The target was 23S rRNA (guanosine-2'-O-)-methyltransferase RlmB from Rhodospirillales.

Target sequence: MSRRPSRSSASRAARASENRAPEDRPSGERSFEGRSSGGRSSGGRSSAAGYWMYGLHAVEAALRNAERDVHELLVTKEALSALEARQVPIRISPNVVERQRLDHLCERDAVHQGVCMRVEPLTPPYLDDVLSGREGPLLILDQVTDPRNIGAILRSAAAFGAAALVVQDRNTPQEGGALAKAASGALDVVPILREVNLSRIIAQLQNAGLWTVGLDAGGSVLNGQGFAGRRVALVLGAEGAGLRRLTRESCDEIASVYMPGDMESLNVSNAAAVALYELVRPA

Starting minibinder sequence: NFDDFAFDIFTDPKQLLLIVFFLNRYLDERAADPGLTARERFRRSLASSWLQSMKAFINRRFS

Computed backbone of the complex, before any changes:
């Protein structure tokens, strides 16, 4: 998993040929200017690299993250003052604009709070670097693909000090505006690792000494003090269906989240928050 | 003026209040920790801002 060619393979070249010849429809957001020379345009938007994120929390977190490549900052006078008052490092020259410029750039109903920033998606760290360089539990998502749930889970992960979020590669949205909006800054605090095979990553974590706990109905109630100081990886599944069978079978144990009173079931992002708090709370 | 659409998935205010309860407890329990690094202080500041946004959302949607 740590292996990534510094250059495209032959299949890349074949694809650049290549298979994706210059006859592509309107070009996508991601330009291959250095490779194919064939830029594409998308209606009503620049084909510049990266994506636009907006909102004070997201932009502040990205500016404080040295790993985040930032390209362009559009900001109202009021929003710039708010960032400066919080001592946010404004590490690129801001373009002070009127609110109308941002209204045009953002989604129709978006509340940008007077700030938009064009950024590159983050490069995921290697698992070994996460395990050695960060403290706290890991979260693994099985069949959780709605960016609103993922964003809410990322916020809880950031708040409670989780080391990383692992998502399945297939069907999980790539980093972009929707996920950044939902995460509201958490993308720049909790790294996301994308994995093709969740059973494989669970086994890797077990070999690294982590205790893997699947959250599902019918498990014993999660008790953070029951792990004898072991580092935990929590595995959460889709609402209703829960964990897929192979994922469930790969975990060291199955637990449930305590639900007092008249609450019958939790949204997966709530389950994540409750489980994380149980793992990290003082005794 | 609240742009966190992740809260749209909550139709039952008890679920949001549960998150609010646990965030309040966690932030209060650690409020007096003088050893926090700058990174940890930022993380807590961000969590506190989300907490205020959740409270405001609850008041607007379910009041």
């Amino acid at each position: 998993m740590s292996r990534r060619p510094s250059r495209s393979s032959a299949s890349r070249a074949a694809r650049a040929s290549e298979n994706r010849a210059p006859e592509d429809r309107p070009s996508g957001e991601r330009s291959f200017e250095g490779r194919s020379s064939g830029g594409r345009s998308s209606g009503g938007r620049s084909s510049a690299a990266g994506y636009w994120m907006y909102g004070l929390h997201a932009v502040e977190a990205a500016l404080r993250n040295a790993e985040r490549d930032v390209h362009e900052l559009l900001v109202t006078k009021e929003a710039l003052s708010a960032l400066e008052a919080r001592q946010v490092p404004i590490r690129i020259s801001p373009n002070v604009v009127e609110r109308q410029r941002l209204d045009h750039l953002c989604e129709r109903d978006a509340v940008h709070q007077g700030v938009c920033m064009r950024v590159e998606p983050l490069t995921p760290p290697y698992l070994d670097d996460v395990l050695s360089g960060r403290e706290g539990p890991l979260l693994i998502l099985d069949q959780v693909t709605d960016p609103r749930n993922i964003g809410a889970i990322l916020r809880s992960a950031a708040a409670f000090g989780a080391a990383a979020l692992v998502v399945q590669d297939r069907n999980t949205p790539q980093e972009g505006g929707a996920l950044a909006k939902a995460a509201s800054g958490a993308l720049d605090v909790v790294p996301i690792l994308r994995e093709v095979n969740l059973s494989r990553i669970i086994a890797q974590l077990q070999n690294a000494g982590l205790w893997t706990v699947g959250l599902d109905a019918g498990g014993s109630v999660l008790n953070g003090q029951g792990f004898a100081g072991r580092r935990v990886a929590l595995v959460l599944g889709a609402e209703g269906a829960g964990l897929r069978r192979l994922t469930r079978e790969s975990c060291d144990e199955i637990a449930s989240v305590y639900m007092p009173g008249d609450m019958e079931s939790l949204n997966v992002s709530n389950a994540a928050a409750v489980a994380l708090y149980e793992l990290v709370r003082p005794a | 003026n609240f742009d966190d659409f992740a809260f749209d998935i909550f139709t039952d205010p008890k679920q949001l209040l549960l998150i609010v309860f646990f965030l309040n407890r966690y932030l209060d329990e650690r409020a007096a920790d003088p050893g926090l690094t700058a990174r940890e202080r930022f993380r807590r500041s961000l969590a506190s801002s989300w907490l205020q946004s959740m409270k405001a959302f609850i008041n607007r949607r379910f009041s």

All structures and binding outcomes below were computed predictions, not measurements.

## Trial 1: Gln15His

The starting design served as the first reference. Its Gln15, in helix 1, packed against target Met263 and Leu266 and hydrogen-bonded to Asn270 and the backbone of Ser265 and Asn267. In the model, Gln15His appeared to leave the binder far worse at binding. No reliable pose emerged, possibly because a rigid imidazole could not reproduce the amide's hydrogen bonds.

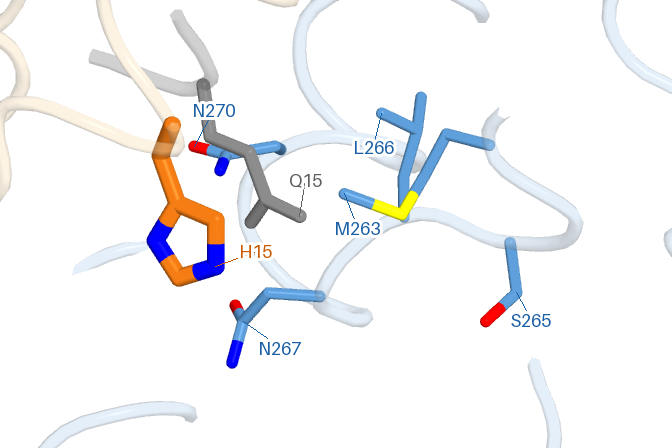
Gln15His is shown with the old side chain gray, the new one orange and target residues, including Ser265, Asn267 and Asn270, blue. Each close-up shows one of several predicted models, with close polar atoms joined by dashes; the text follows the consensus of the predictions, so the two can differ.

## Trial 2: Asp3Ala

Binder Asp3, in the N-terminal loop, rested against target Val111. Introducing Asp3Ala was predicted to lower binding sharply. The variant could not be placed with confidence, and the original contact did not explain so large an effect.

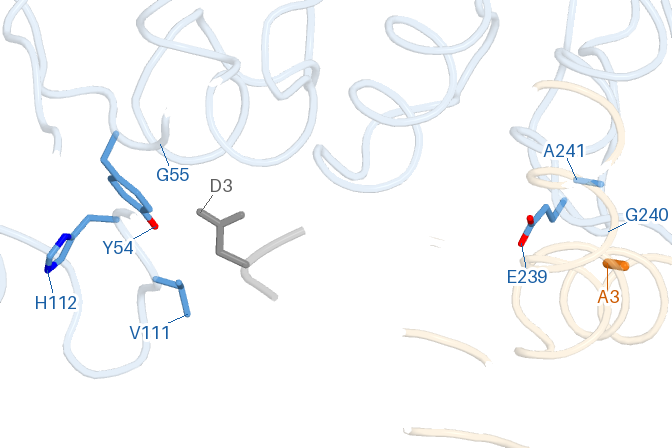
Asp3Ala is overlaid on the reference pose near target Tyr54, Val111 and His112.

## Trial 3: Arg39Leu

Binder Arg39, in helix 2, lay near the like charge of target Arg134. Relative to the reference, Arg39Leu was predicted to bind far worse. Its position on the target was uncertain, a result that removing an apparent repulsion did not account for.

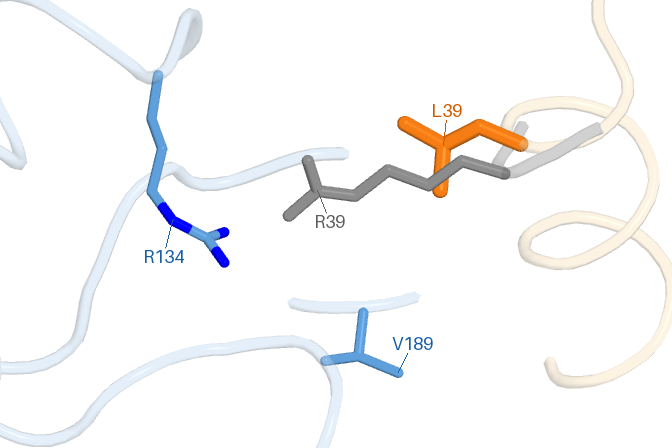
Arg39Leu is overlaid on the reference pose beside target Arg134 and Val189.

## Trial 4: Lys14Ile

Binder Lys14, in helix 1, formed a salt bridge with target Asp262 and touched Met263. Versus the reference, the Lys14Ile variant was modelled as much the weaker binder. No dependable complex was obtained, perhaps because isoleucine offered no charge to pair with the aspartate.

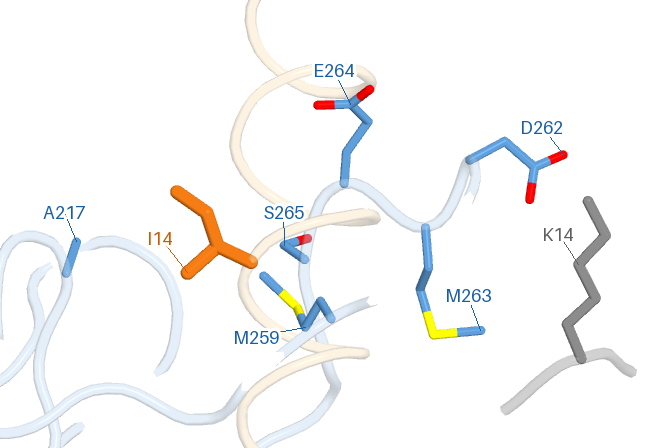
Lys14Ile is overlaid on the reference pose near target Asp262 and Met263.

## Trial 5: Arg39Gly

This mutation removed the binder side chain that lay near target Arg134. In the model, Arg39Gly appeared to leave binding about the same, and the starting design remained the reference. Gly39 made no persistent contact, and binder Arg43 lost its contacts with target Ala159 and Gly161. Arginine thus seemed dispensable here, suggesting that the earlier penalty arose from leucine itself.

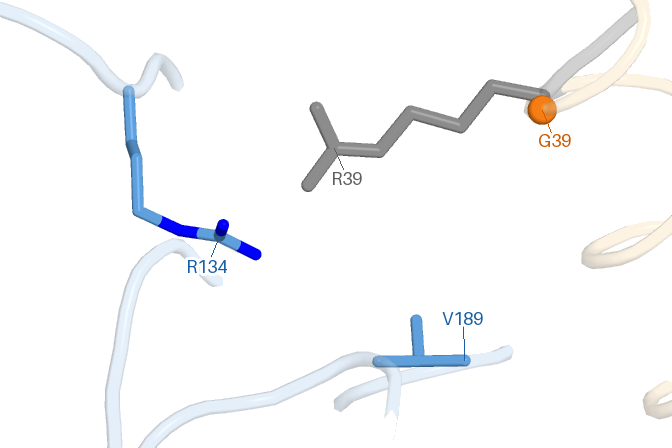
Arg39Gly is shown with target Arg134 and Val189.

## Trial 6: Phe5Tyr

Binder Phe5, in the N-terminal loop, packed against target Arg148, Lys181 and Ala182. Introducing Phe5Tyr was predicted to raise binding, and the variant became the reference.

Tyr5 kept target Arg148 and Ala182 and exchanged Lys181 for Ala178. Among other shifts, binder Leu46 gained target Val189, and binder Trp50 traded target Ala158 for Ala152 and lost a hydrogen bond to the Ser184 backbone. The hydroxyl made no evident hydrogen bond, so the benefit may have come from a better-seated ring.

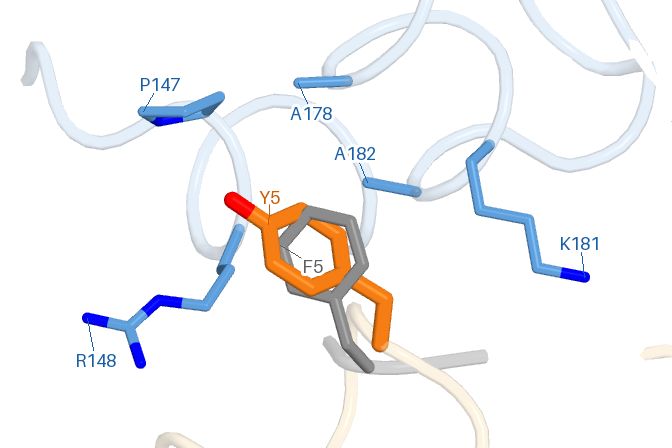
Phe5Tyr is shown with target Arg148, Ala178, Lys181 and Ala182.

## Trial 7: Tyr26Phe

Binder Tyr26, in helix 1, lay against target Phe160, Tyr277 and Val280. Relative to the reference, Tyr26Phe was computed to bind worse. Phe26 retained those partners, although binder Leu46 lost target Val189. The hydroxyl seemed to matter, but the local contacts did not show why.

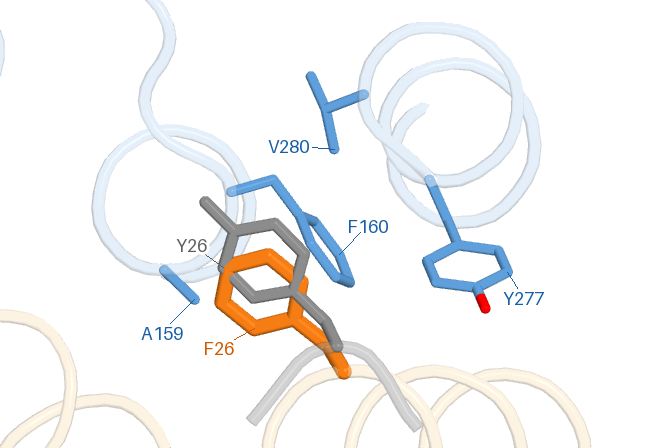
Tyr26Phe is shown with target Phe160, Tyr277 and Val280.

## Trial 8: Trp50Asp

Binder Trp50, in helix 2, contacted target Ala152 and Arg155. Versus the reference, the Trp50Asp variant was predicted to be by far the weaker binder. It had no credible pose. A small carboxylate probably could not replace the indole's broad packing surface, even with an arginine nearby.

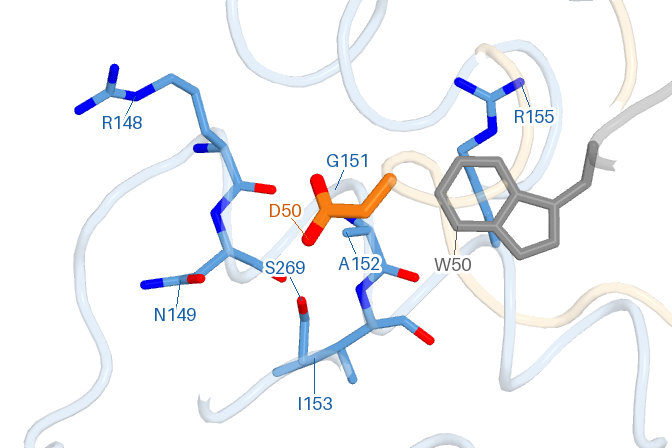
Trp50Asp is overlaid on the reference pose near target Ala152 and Arg155.

## Trial 9: Glu29His

Binder Glu29, in helix 1, hydrogen-bonded to target Tyr277 and touched Pro282. In the model, Glu29His appeared to weaken binding. His29 kept only the proline contact, and the pose shifted, rearranging the packing of binder Leu46 and Trp50. The carboxylate's hydrogen bond may have helped to hold helix 1 in place.

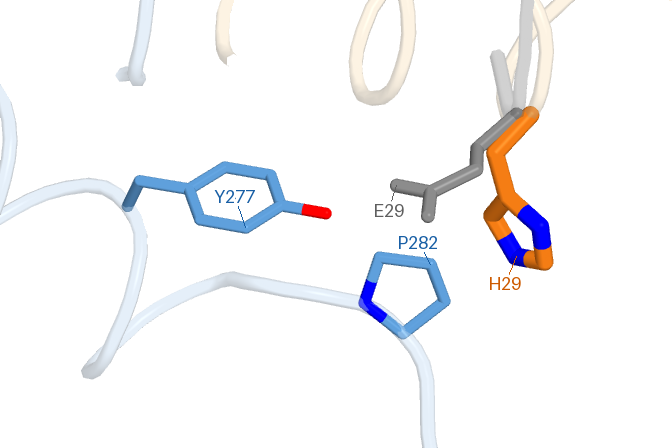
Glu29His is shown with target Tyr277 and Pro282.

## Trial 10: Arg43Ser

Binder Arg43, in helix 2, hydrogen-bonded to the backbone of target Ala158, touched Gly161 and Val189, and sat close to Arg134. Introducing Arg43Ser was predicted to raise binding, and it joined Phe5Tyr in the reference.

Ser43 only grazed target Ala158 and Val189. Target Arg155 gained a hydrogen bond to the backbone of binder Ala6 and packing from binder Phe7, while binder Gln15 lost contacts with target Leu266 and Asn267. A small, neutral residue may have relieved repulsion and crowding, letting the binder settle differently.

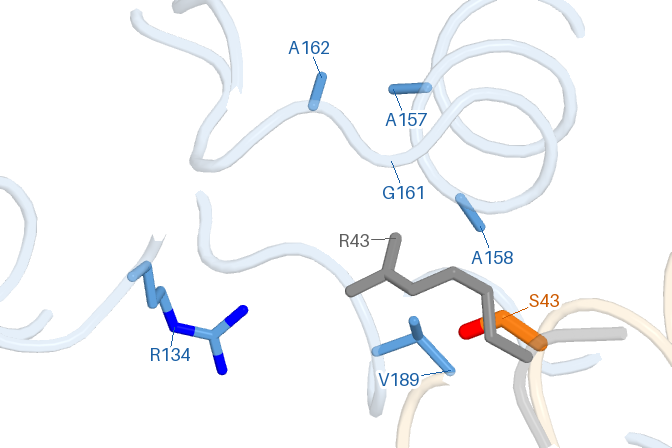
Arg43Ser is shown with target Arg134, Ala158 and Val189.

## Trial 11: Tyr26Phe with Ser43

In the updated reference, binder Tyr26 still contacted target Phe160, Tyr277 and Val280. Relative to this reference, Tyr26Phe was predicted to bind far worse. The ring again kept its partners, but binder Glu29 no longer packed against target Tyr277. Both trials suggested that the hydroxyl supported the interface indirectly.

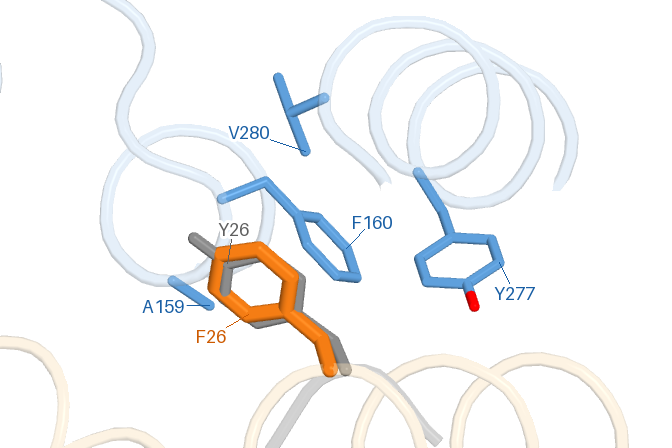
Tyr26Phe is shown beside target Ala159, Phe160, Tyr277 and Val280.

## Trial 12: Ser53Glu

Binder Ser53, in helix 2, had no lasting contact with the target. Versus the reference, the Ser53Glu variant was modelled as the stronger binder and was carried forward. Glu53 hydrogen-bonded to target His57, which lost its contacts with binder Phe2 and Ser49, and binder Trp50 gained a hydrogen bond to target Ser184. The longer side chain probably reached a partner that serine could not.

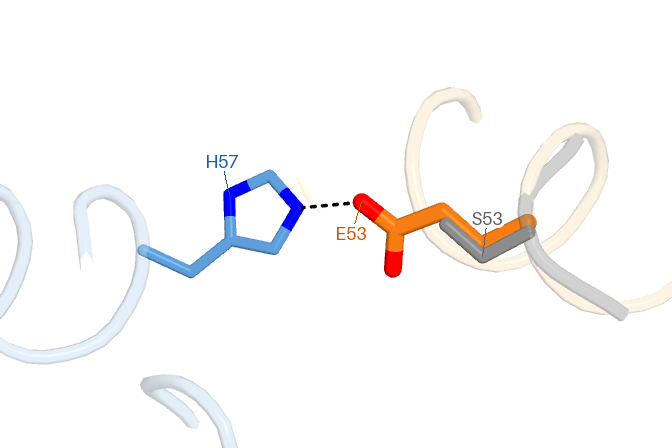
Ser53Glu is shown with target His57.

## Trial 13: Tyr5Met

Binder Tyr5 now packed against target Arg148, Ala178, Lys181 and Ala182. In the model, Tyr5Met appeared to leave binding much weaker. Met5 retained only target Lys181. Binder Asp8 gained a salt bridge to target Arg148, but hydrogen bonds to target Asn270 and Val280 disappeared. The site seemed to prefer a flat aromatic ring to a flexible chain.

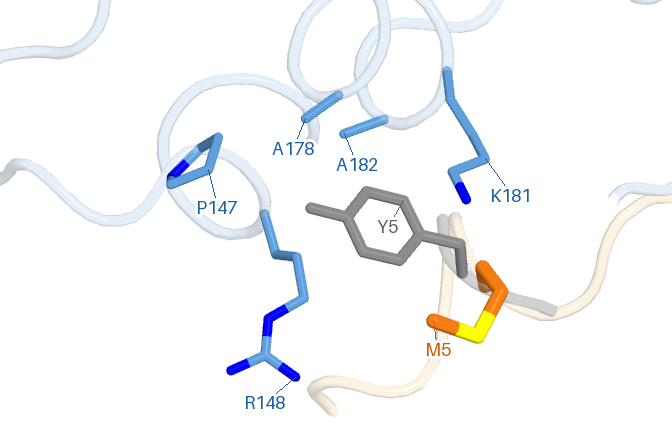
Tyr5Met is shown with target Arg148, Ala178, Lys181 and Ala182.

## Trial 14: Phe10Lys

Binder Phe10, in the N-terminal loop, rested on target Asn267. Introducing Phe10Lys was predicted to lower binding greatly. Lys10 found no stable partner, and binder Asn1 and Asp3 lost their target contacts, although helix 1 gained some. A positive charge near target Arg155, together with the missing ring, may have unsettled the loop.

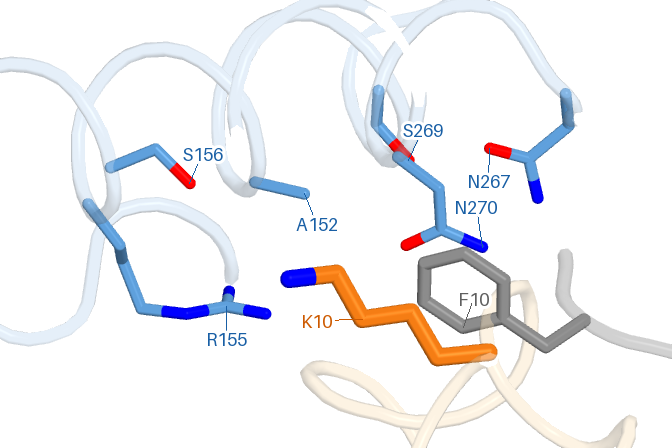
Phe10Lys is shown with target Arg155, Asn267 and Asn270.

## Final design and target preferences

The best design combined Phe5Tyr, Arg43Ser and Ser53Glu. It was predicted to bind far better than the starting design, with a confidently modelled interface.

Final sequence: NFDDYAFDIFTDPKQLLLIVFFLNRYLDERAADPGLTARERFSRSLASSWLQEMKAFINRRFS

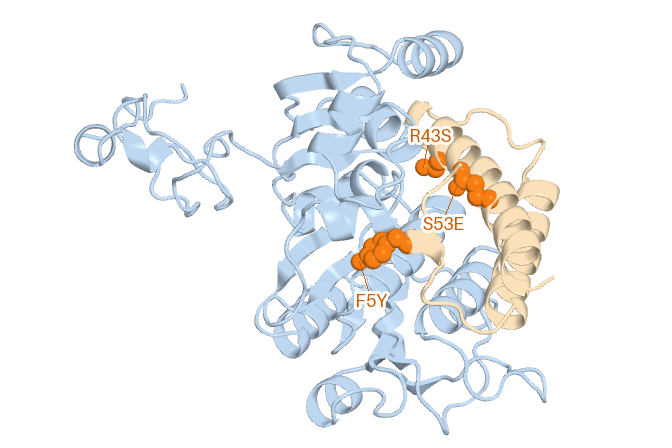
The final complex is shown with the target pale blue, the binder pale orange and the side chains from Phe5Tyr, Arg43Ser and Ser53Glu as orange spheres.

The predictions favored aromatic binder residues across the interface: Tyr5 against target Arg148 and Ala182, Phe10 against target Asn267, Tyr26 against target Phe160 and Tyr277, and Trp50 against target Arg155. They also favored a small, neutral serine at binder position 43 and glutamates at 29 and 53, hydrogen-bonded to target Tyr277 and His57, respectively. Binder Phe22, Phe42 and Leu46 added hydrophobic packing but were not varied.

Binder Asp3, Lys14 and Gln15 were each preferred to the one replacement tried in the starting design, and position 39 tolerated glycine but not leucine. The predictions argued against histidine at 15 or 29, removal of the Tyr26 hydroxyl, and replacement of interface rings with charged or flexible side chains.